The target was a DUF86 domain-containing protein from Cyanophyceae.

Target sequence: MNRDKSSLLDIFNAANRVLQFAKGMDKSVLATNEEKQSAILYQIIIIGEATKRLSPEFRSQYPEIPWKDIAGMRDILVHQYDKINATTLWDVVEKDIPELLELLNCLFPDFR

Starting nanobody binder (both chains numbered sequentially): EVQLVESGGGLVQAGGSLRLSCVASGIIFRLIMMAWYRQPPGNERDWVATILTRGTYYADSVKGRFTVSRDNAKNTLYLQMNSLEPEDTATYYCWDLPNKIWGQGTLVTVSS

Backbone model:
Amino acid sequence: MNRDKSSLLDIFNAANRVLQFAKGMDKSVLATNEEKQSAILYQIIIIGEATKRLSPEFRSQYPEIPWKDIAGMRDILVHQYDKINATTLWDVVEKDIPELLELLNCLFPDFR
Amino acid sequence: EVQLVESGGGLVQAGGSLRLSCVASGIIFRLIMMAWYRQPPGNERDWVATILTRGTYYADSVKGRFTVSRDNAKNTLYLQMNSLEPEDTATYYCWDLPNKIWGQGTLVTVSS
Repeated sequence: MNRDKSSLLDIFNAANRVLQFAKGMDKSVLATNEEKQSAILYQIIIIGEATKRLSPEFRSQYPEIPWKDIAGMRDILVHQYDKINATTLWDVVEKDIPELLELLNCLFPDFR
Repeated sequence: EVQLVESGGGLVQAGGSLRLSCVASGIIFRLIMMAWYRQPPGNERDWVATILTRGTYYADSVKGRFTVSRDNAKNTLYLQMNSLEPEDTATYYCWDLPNKIWGQGTLVTVSS
């Protein structure tokens, strides 16, 4: 498995773990569950690191995907004093992660 | 059945502006996870812009001059093109990423 395929698999698996960890939750429950917040943030960090490992050649084949913003997803969640923004975390879980999974499934259907 | 129809192309002098429309029919779209591409005469299709949940993203060649927007009530995606130059001459296409649907295209010609 080449490095780009391995990195895509890491992104896909981590994104699915985010959804699994958040299953059955809502915004208010997530905002008070620091254990789940930390577990989800760790998966988002994995997504970012795996995105950074994608080759420039691979990323140039898919210019429609904002690879830099995907790689920096962790940065919008953690700011002052390493405190997690629970509202932004919920938006990422509810909207950004499902969108990322949809992009991966549409553009790389044979990858799994 | 889902269809995308572009319109608003035409002949414009350098420095001018045009607004392209992409009307989606067949089902109600979120008008998100969509892109604009262009194909200059005799060349390959080039990525222009993408709209995702968090925002809009642009190719370097059009950044600051082109803007994507949407009107969900009209099922219409827009591309506002300002400060047009002869190298912007192309057939412009909208692309629905999840369904992998292209529109038929609208021709933009920028005269010097």

All structures and effects described here were computed, and none rests on a binding measurement.

Trial 1 made the change R30->Y in the binder's CDR1, where the arginine had formed a salt bridge with target E102. The variant was predicted to bind less readily than the starting design, which remained the running best. Y30 found no lasting contact, so the lost charge pair was the likely cost.

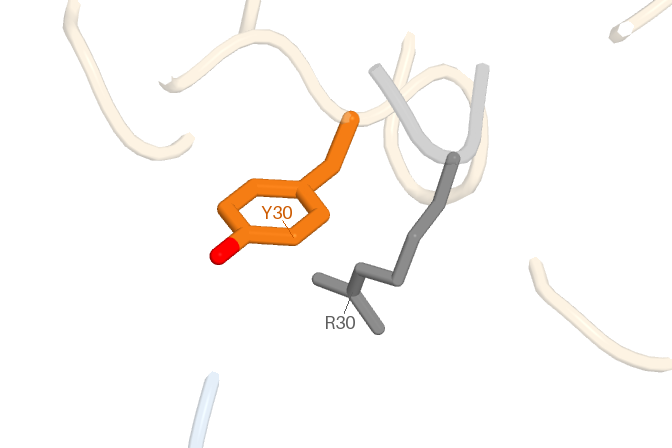
R30->Y, with no target residue near enough to draw; close-ups show old side chains in gray, new ones in orange and target residues in blue. The close-ups each come from a single predicted structure, whose polar contacts are dashed; the text counts only contacts that most of the models share.

Trial 2 introduced G55->S in CDR2, at a glycine with no stable target contact. This was predicted to strengthen binding and was carried forward. S55 hydrogen-bonded to target E99 through both backbone and side chain, probably anchoring the loop on that carboxylate. The pose also shifted: binder M33 moved from target E99 to C106, Y37 reached target P63, and T53 gained a hydrogen bond to target E102, while L52 and T53 left target P66 and K95, respectively.

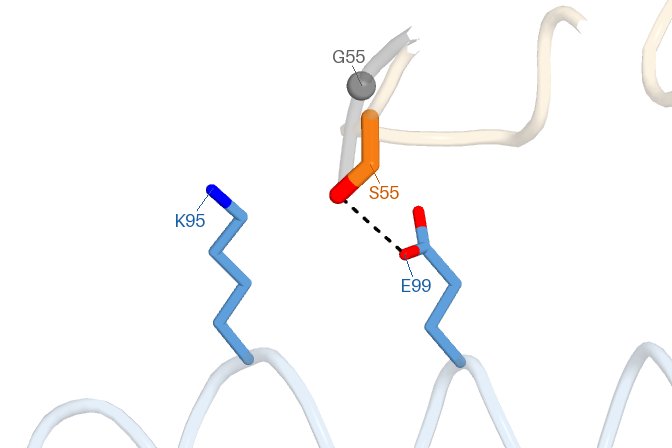
G55->S beside target K95 and E99.

Trial 3 combined S55->K/Y57->D in CDR2. S55 had bonded to target E99, and Y57 had rested against target P66 and D69. The pair disfavored binding in the model and was dropped. K55 formed a salt bridge with target D69 but gave up E99, D57 only grazed P66, and binder T53 lost its bond to target E102. The new charge pair apparently could not offset these losses.

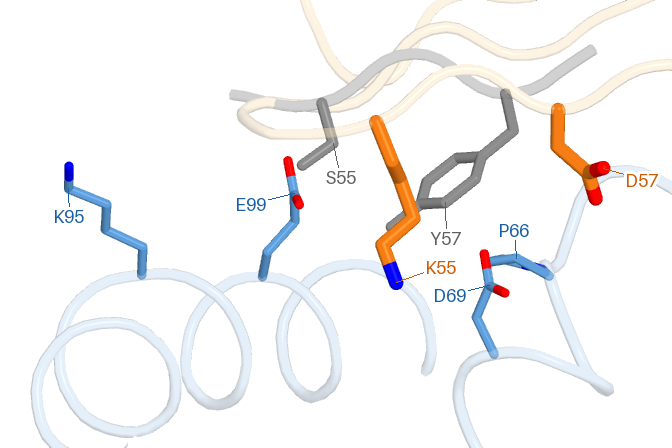
S55->K/Y57->D with target P66, D69, K95 and E99.

Trial 4 tested R54->Y/Y57->H in CDR2. R54 had touched target K95 and hydrogen-bonded to the target's E94 backbone and, through its own backbone, to E99; Y57 had lain against target P66 and D69. The variant was the stronger predicted binder and became the running best. Y54 kept the E99 bond and lay across K95 and E99, while H57 retained P66 and hydrogen-bonded to D69. Either the aromatic packing or the new polar contact could have contributed.

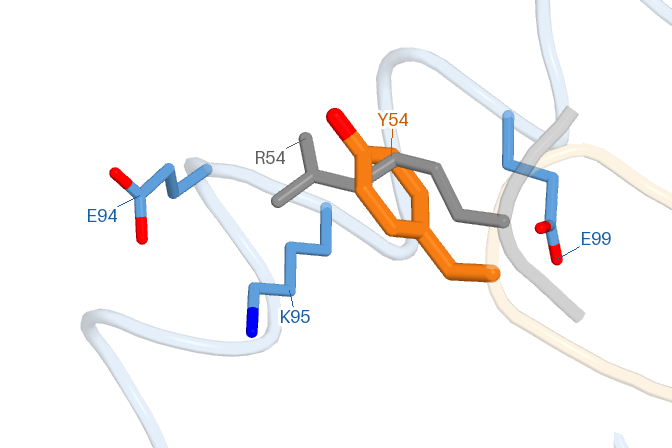
R54->Y near target E94, K95 and E99.

Trial 5 paired L52->N/P98->M. L52 in CDR2 had contacted target E99 and L103, and P98 in CDR3 had contacted target C106. The model suggested that the pair severely hindered recognition, and it was discarded. M98 still met C106, but N52 lost L103, binder M33 lost C106, and binder T50 lost its bond to the target's E64 backbone. Reduced nonpolar packing or the loss of proline's rigidity may have been responsible.

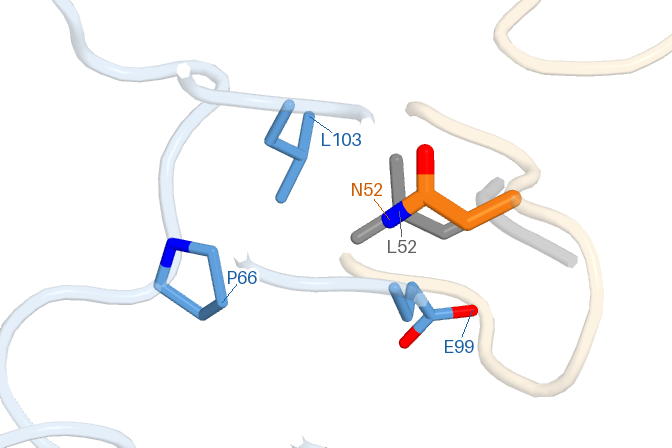
L52->N with target P66, E99 and L103.

Trial 6 made T50->L/Y54->S in CDR2. T50 had hydrogen-bonded to the backbone of target E64, and Y54 had covered target K95 and E99. Compared with the running best, the pair was predicted to reduce affinity sharply. L50, lacking a hydroxyl, merely brushed target E64 and P66. S54 bonded to E99 but left K95, and binder M33 lost target L103. Both changes plausibly loosened the fit.

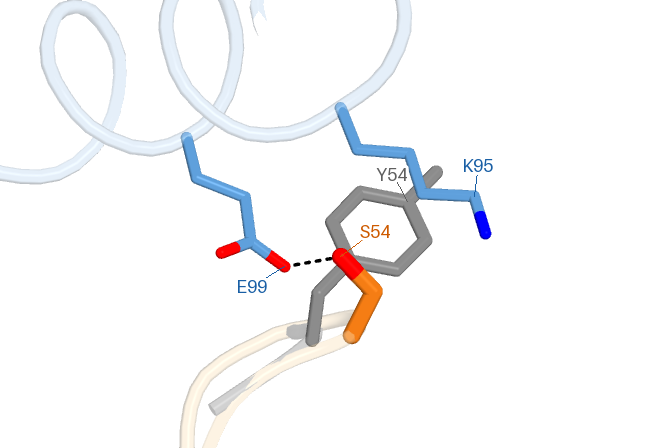
Y54->S beside target K95 and E99.

Trial 7 introduced T53->L/W95->Y. T53 in CDR2 had bonded to target E102 and, through its backbone, to E99; W95 in CDR3 had leaned on target E64. The modelled binder now bound far less readily. L53 kept only the backbone bond, and Y95 made no persistent contact. Losing a hydroxyl and shrinking the ring were both likely costs.

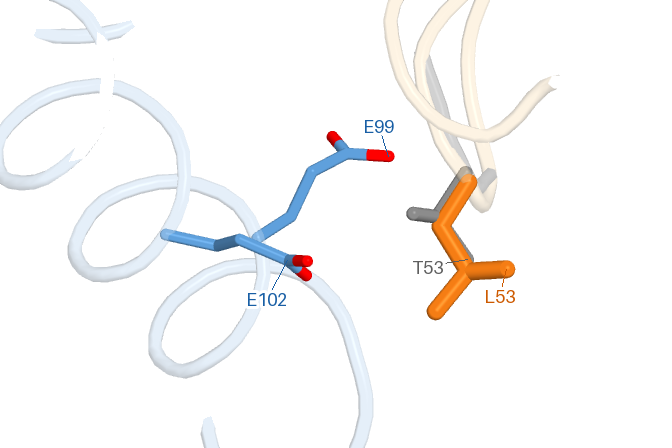
T53->L beside target E99 and E102.

Trial 8 tested T50->H/S55->N, at CDR2 residues that had bonded to the target's E64 backbone and to E99, respectively. The pair was predicted to weaken binding greatly. Yet H50 kept its bond and pressed against E64, while N55 bonded to both target D96 and E99. The contacts did not explain the result, although the larger side chains may have fitted poorly.

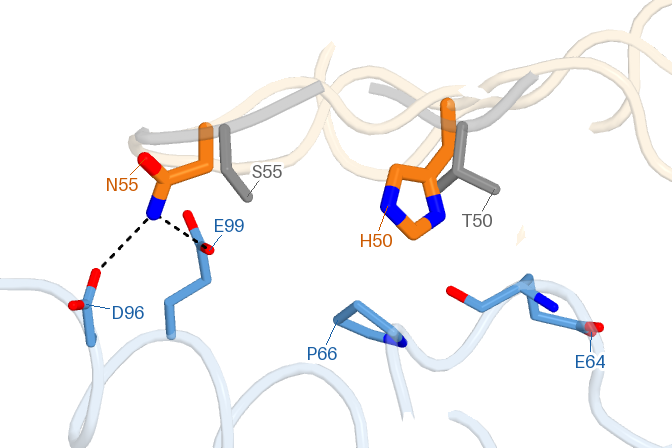
T50->H/S55->N with target E64, P66, D96 and E99.

Trial 9 combined I32->T/L97->M. I32 in CDR1 had no consistent contact, and L97 in CDR3 had only skimmed target E64, L103 and C106. The pair favored binding in the model and entered the running best. T32 also made no steady contact, whereas M97 settled against target E64 and L107. The longer, flexible methionine probably filled this space better, though its effect was not isolated.

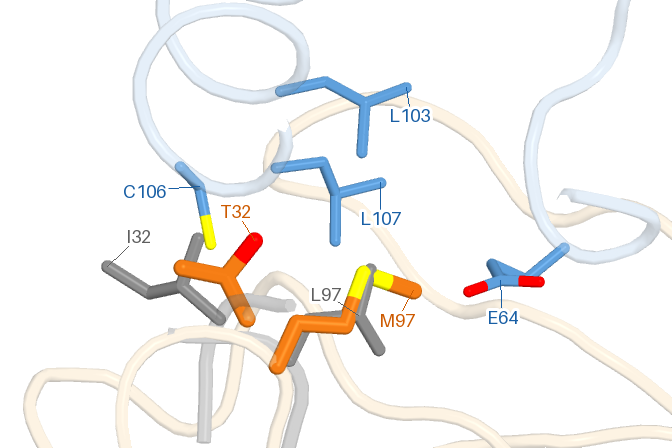
I32->T/L97->M with target E64, L103, C106 and L107.

Trial 10 made Y54->E/H57->V in CDR2. Y54 had lain on target K95 and E99, and H57 had touched target P66 and bonded to D69. The variant was a much weaker predicted binder than the running best. E54 kept the tyrosine's contacts, but V57 retained only P66. Binder L52 lost target E99 and L103, although binder W95 reached target L107. An added negative charge beside E99 and the missing D69 bond were plausible causes.

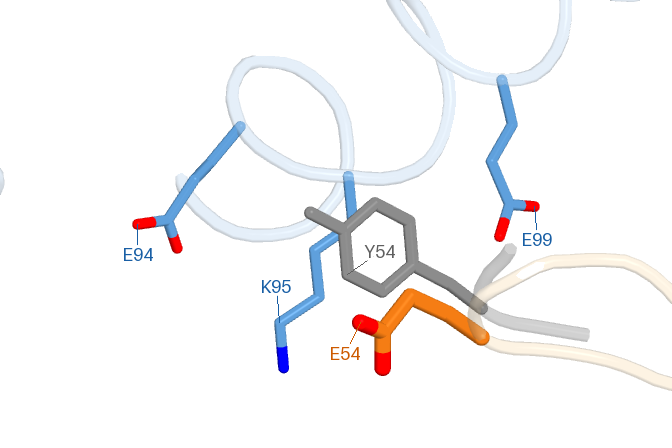
Y54->E near target E94, K95 and E99.

Trial 11 paired W95->Y/M97->V in CDR3, where both residues had contacted target E64 and M97 had also met target L107. The model suggested that this hindered recognition. V97 preserved both contacts, but Y95 scarcely reached E64. As in trial 7, tyrosine appeared too small to replace tryptophan.

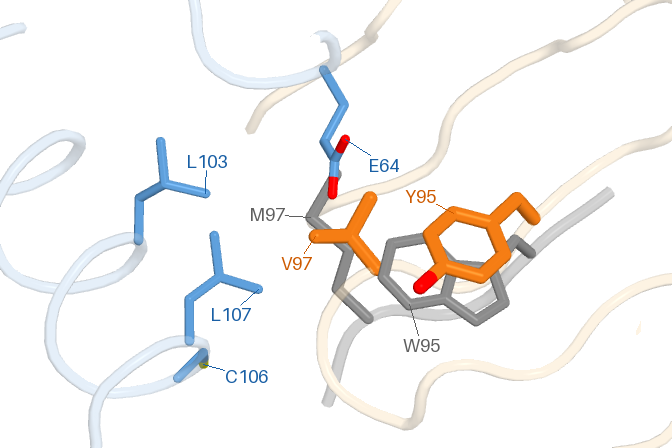
W95->Y/M97->V with target E64, L103, C106 and L107.

Trial 12 introduced T53->I/Y54->F in CDR2. T53 had bonded to target E99 and E102, and Y54 had rested on target K95 and E99. The pair was predicted to reduce affinity. F54 reproduced the tyrosine's contacts, while I53 kept the E99 backbone bond and touched E102 without bonding to it. This pointed to the threonine hydroxyl as the likelier loss.

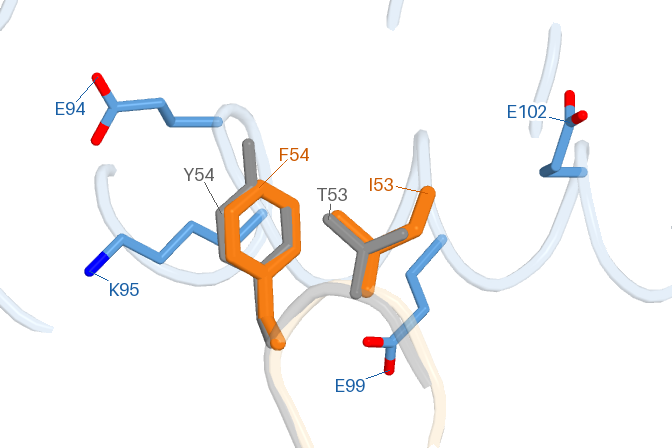
T53->I/Y54->F with target E94, K95, E99 and E102.

Trial 13 tested T50->I/Y54->A in CDR2, removing the hydroxyl bonded to the target's E64 backbone and the ring covering target K95 and E99. The variant was predicted to bind much less readily. I50 touched E64 without a hydrogen bond, and A54 kept only its backbone bond to E99. Binder W95 and M97 both lost E64, with M97 gaining target C106, suggesting that the disturbance spread to CDR3.

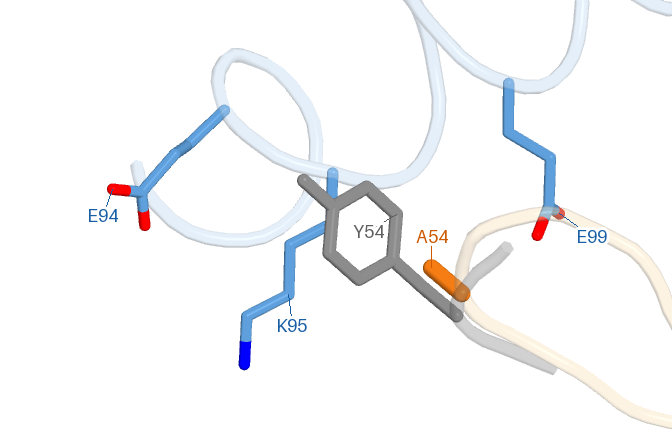
Y54->A near target E94, K95 and E99.

Trial 14 made the single change M33->L in CDR1, where methionine had contacted target E102, L103 and C106. Predicted binding was essentially unchanged, and the running best kept M33. L33 touched the same residues, so a nonpolar side chain of similar size seemed sufficient.

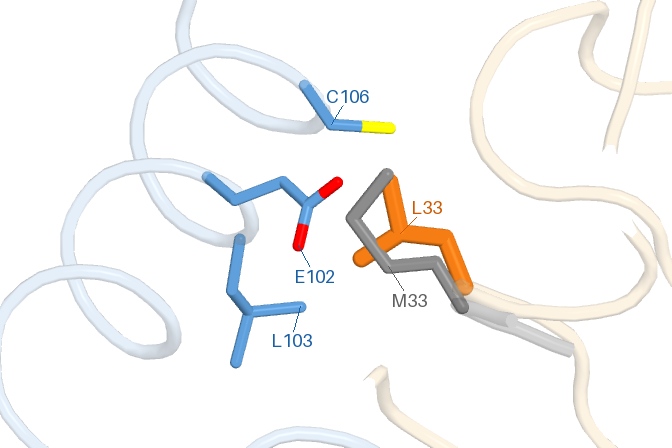
M33->L with target E102, L103 and C106.

Trial 15 combined L52->F/P98->D. L52 in CDR2 had met target E99 and L103, and P98 in CDR3 had met target C106. The pair disfavored binding in the model. These contacts nevertheless persisted, F52 added target P66, and binder W95 added target L107. The contacts offered no explanation, though replacing a rigid proline with an acid near an acidic surface may have been costly.

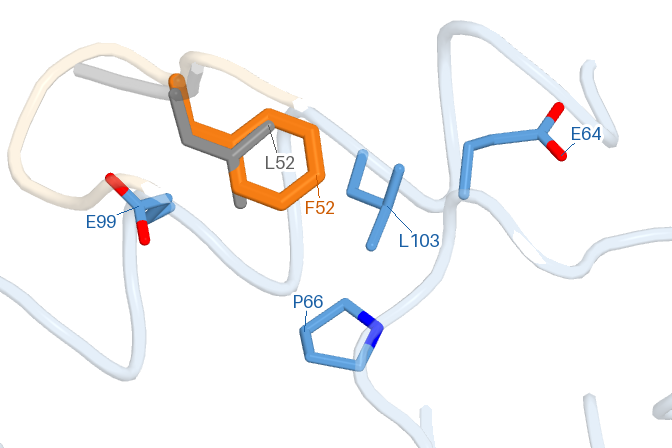
L52->F with target E64, P66, E99 and L103.

Trial 16 paired H57->I/W95->R. H57 in CDR2 had engaged target P66 and D69, and W95 in CDR3 had contacted target E64. The variant was by far the weaker predicted binder. It could not be placed reliably on the target, so no new contacts could be assigned. Isoleucine could not have supplied histidine's bond to D69, which may have contributed.

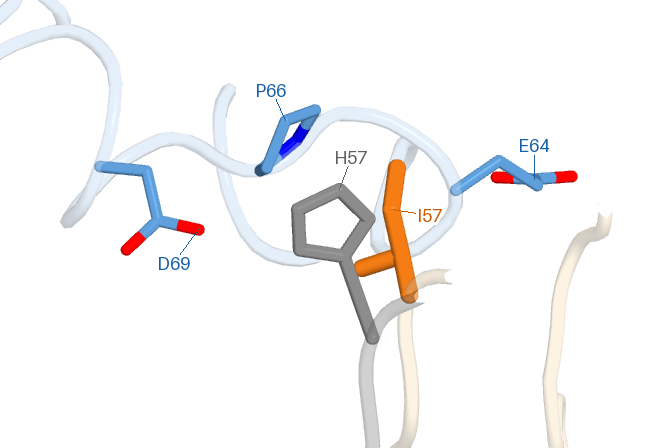
H57->I with target E64, P66 and D69.

Trial 17 introduced T53->S/Y54->W in CDR2. T53 had bonded to target E99 and E102, and Y54 had lain across target K95 and E99. The model suggested that the pair hindered recognition. The pose shifted, with S53 bonding only to E99 and W54 bonding to E99 while contacting target P66, D69, I70 and D96. Binder T32 and M33 gained contacts with E99, but S55 traded its E99 bonds for contact with P66, and framework Y37 lost its bond to target E64. The bulkier ring may have displaced a better hydrogen-bond network.

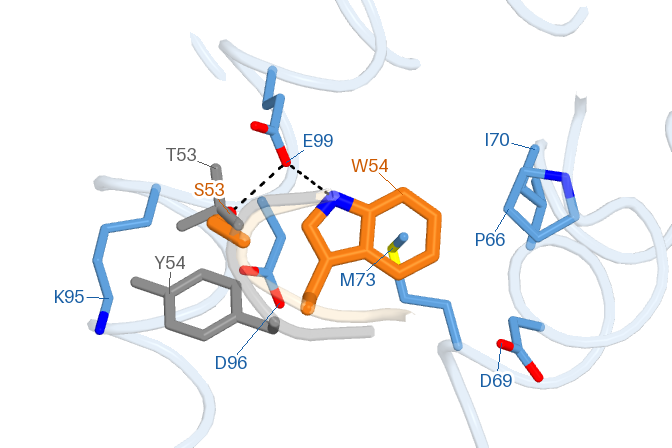
T53->S/Y54->W with target P66, D69, I70, M73, K95, D96 and E99.

The best design overall came from trial 9 and carried I32->T/R54->Y/G55->S/Y57->H/L97->M. It was predicted to bind far better than the starting design, with a confidently modelled interface.

Final sequence: EVQLVESGGGLVQAGGSLRLSCVASGIIFRLTMMAWYRQPPGNERDWVATILTYSTHYADSVKGRFTVSRDNAKNTLYLQMNSLEPEDTATYYCWDMPNKIWGQGTLVTVSS

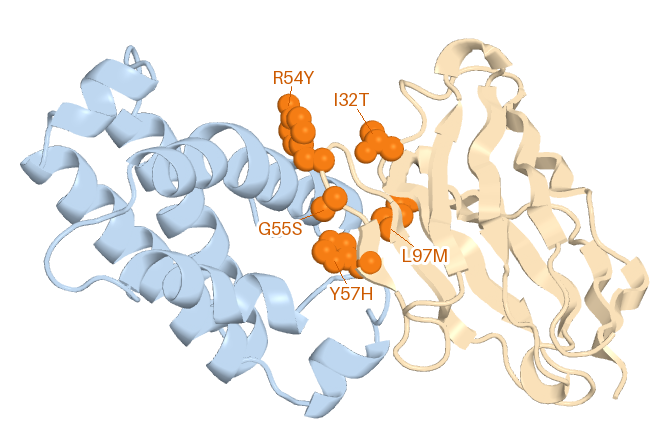
The final complex, with the target in pale blue, the binder in pale orange and the changed side chains as orange spheres.

Against this target, the predictions favored neutral hydrogen-bond donors facing the acidic residues, with nonpolar packing alongside. Binder CDR2 carried much of the interface. The backbones of residues 53 to 55 and the S55 hydroxyl held target E99, T53 bonded to E102, T50 to the E64 backbone and H57 to D69, while the Y54 ring covered K95 and E99. Around the helical target residues L103, C106 and L107, the favored binder residues were methionine or leucine at 33, leucine at 52, methionine at 97 and proline at 98. Binder W95 and framework Y37 and W47 engaged the target loop at P63 and E64.

The predictions disfavored larger residues at binder positions 50 and 55, loss of the T53 bond to target E102, replacement of W95, aliphatic residues at 57, and acids at 54, 57 or 98. These changes were all tested in pairs, so their individual costs remained uncertain. Alone, R30->Y was unfavorable in the starting design, although the R30 salt bridge was absent from the final interface. Added contacts did not reliably improve predicted binding, particularly when they displaced existing bonds to target E64, E99 or E102.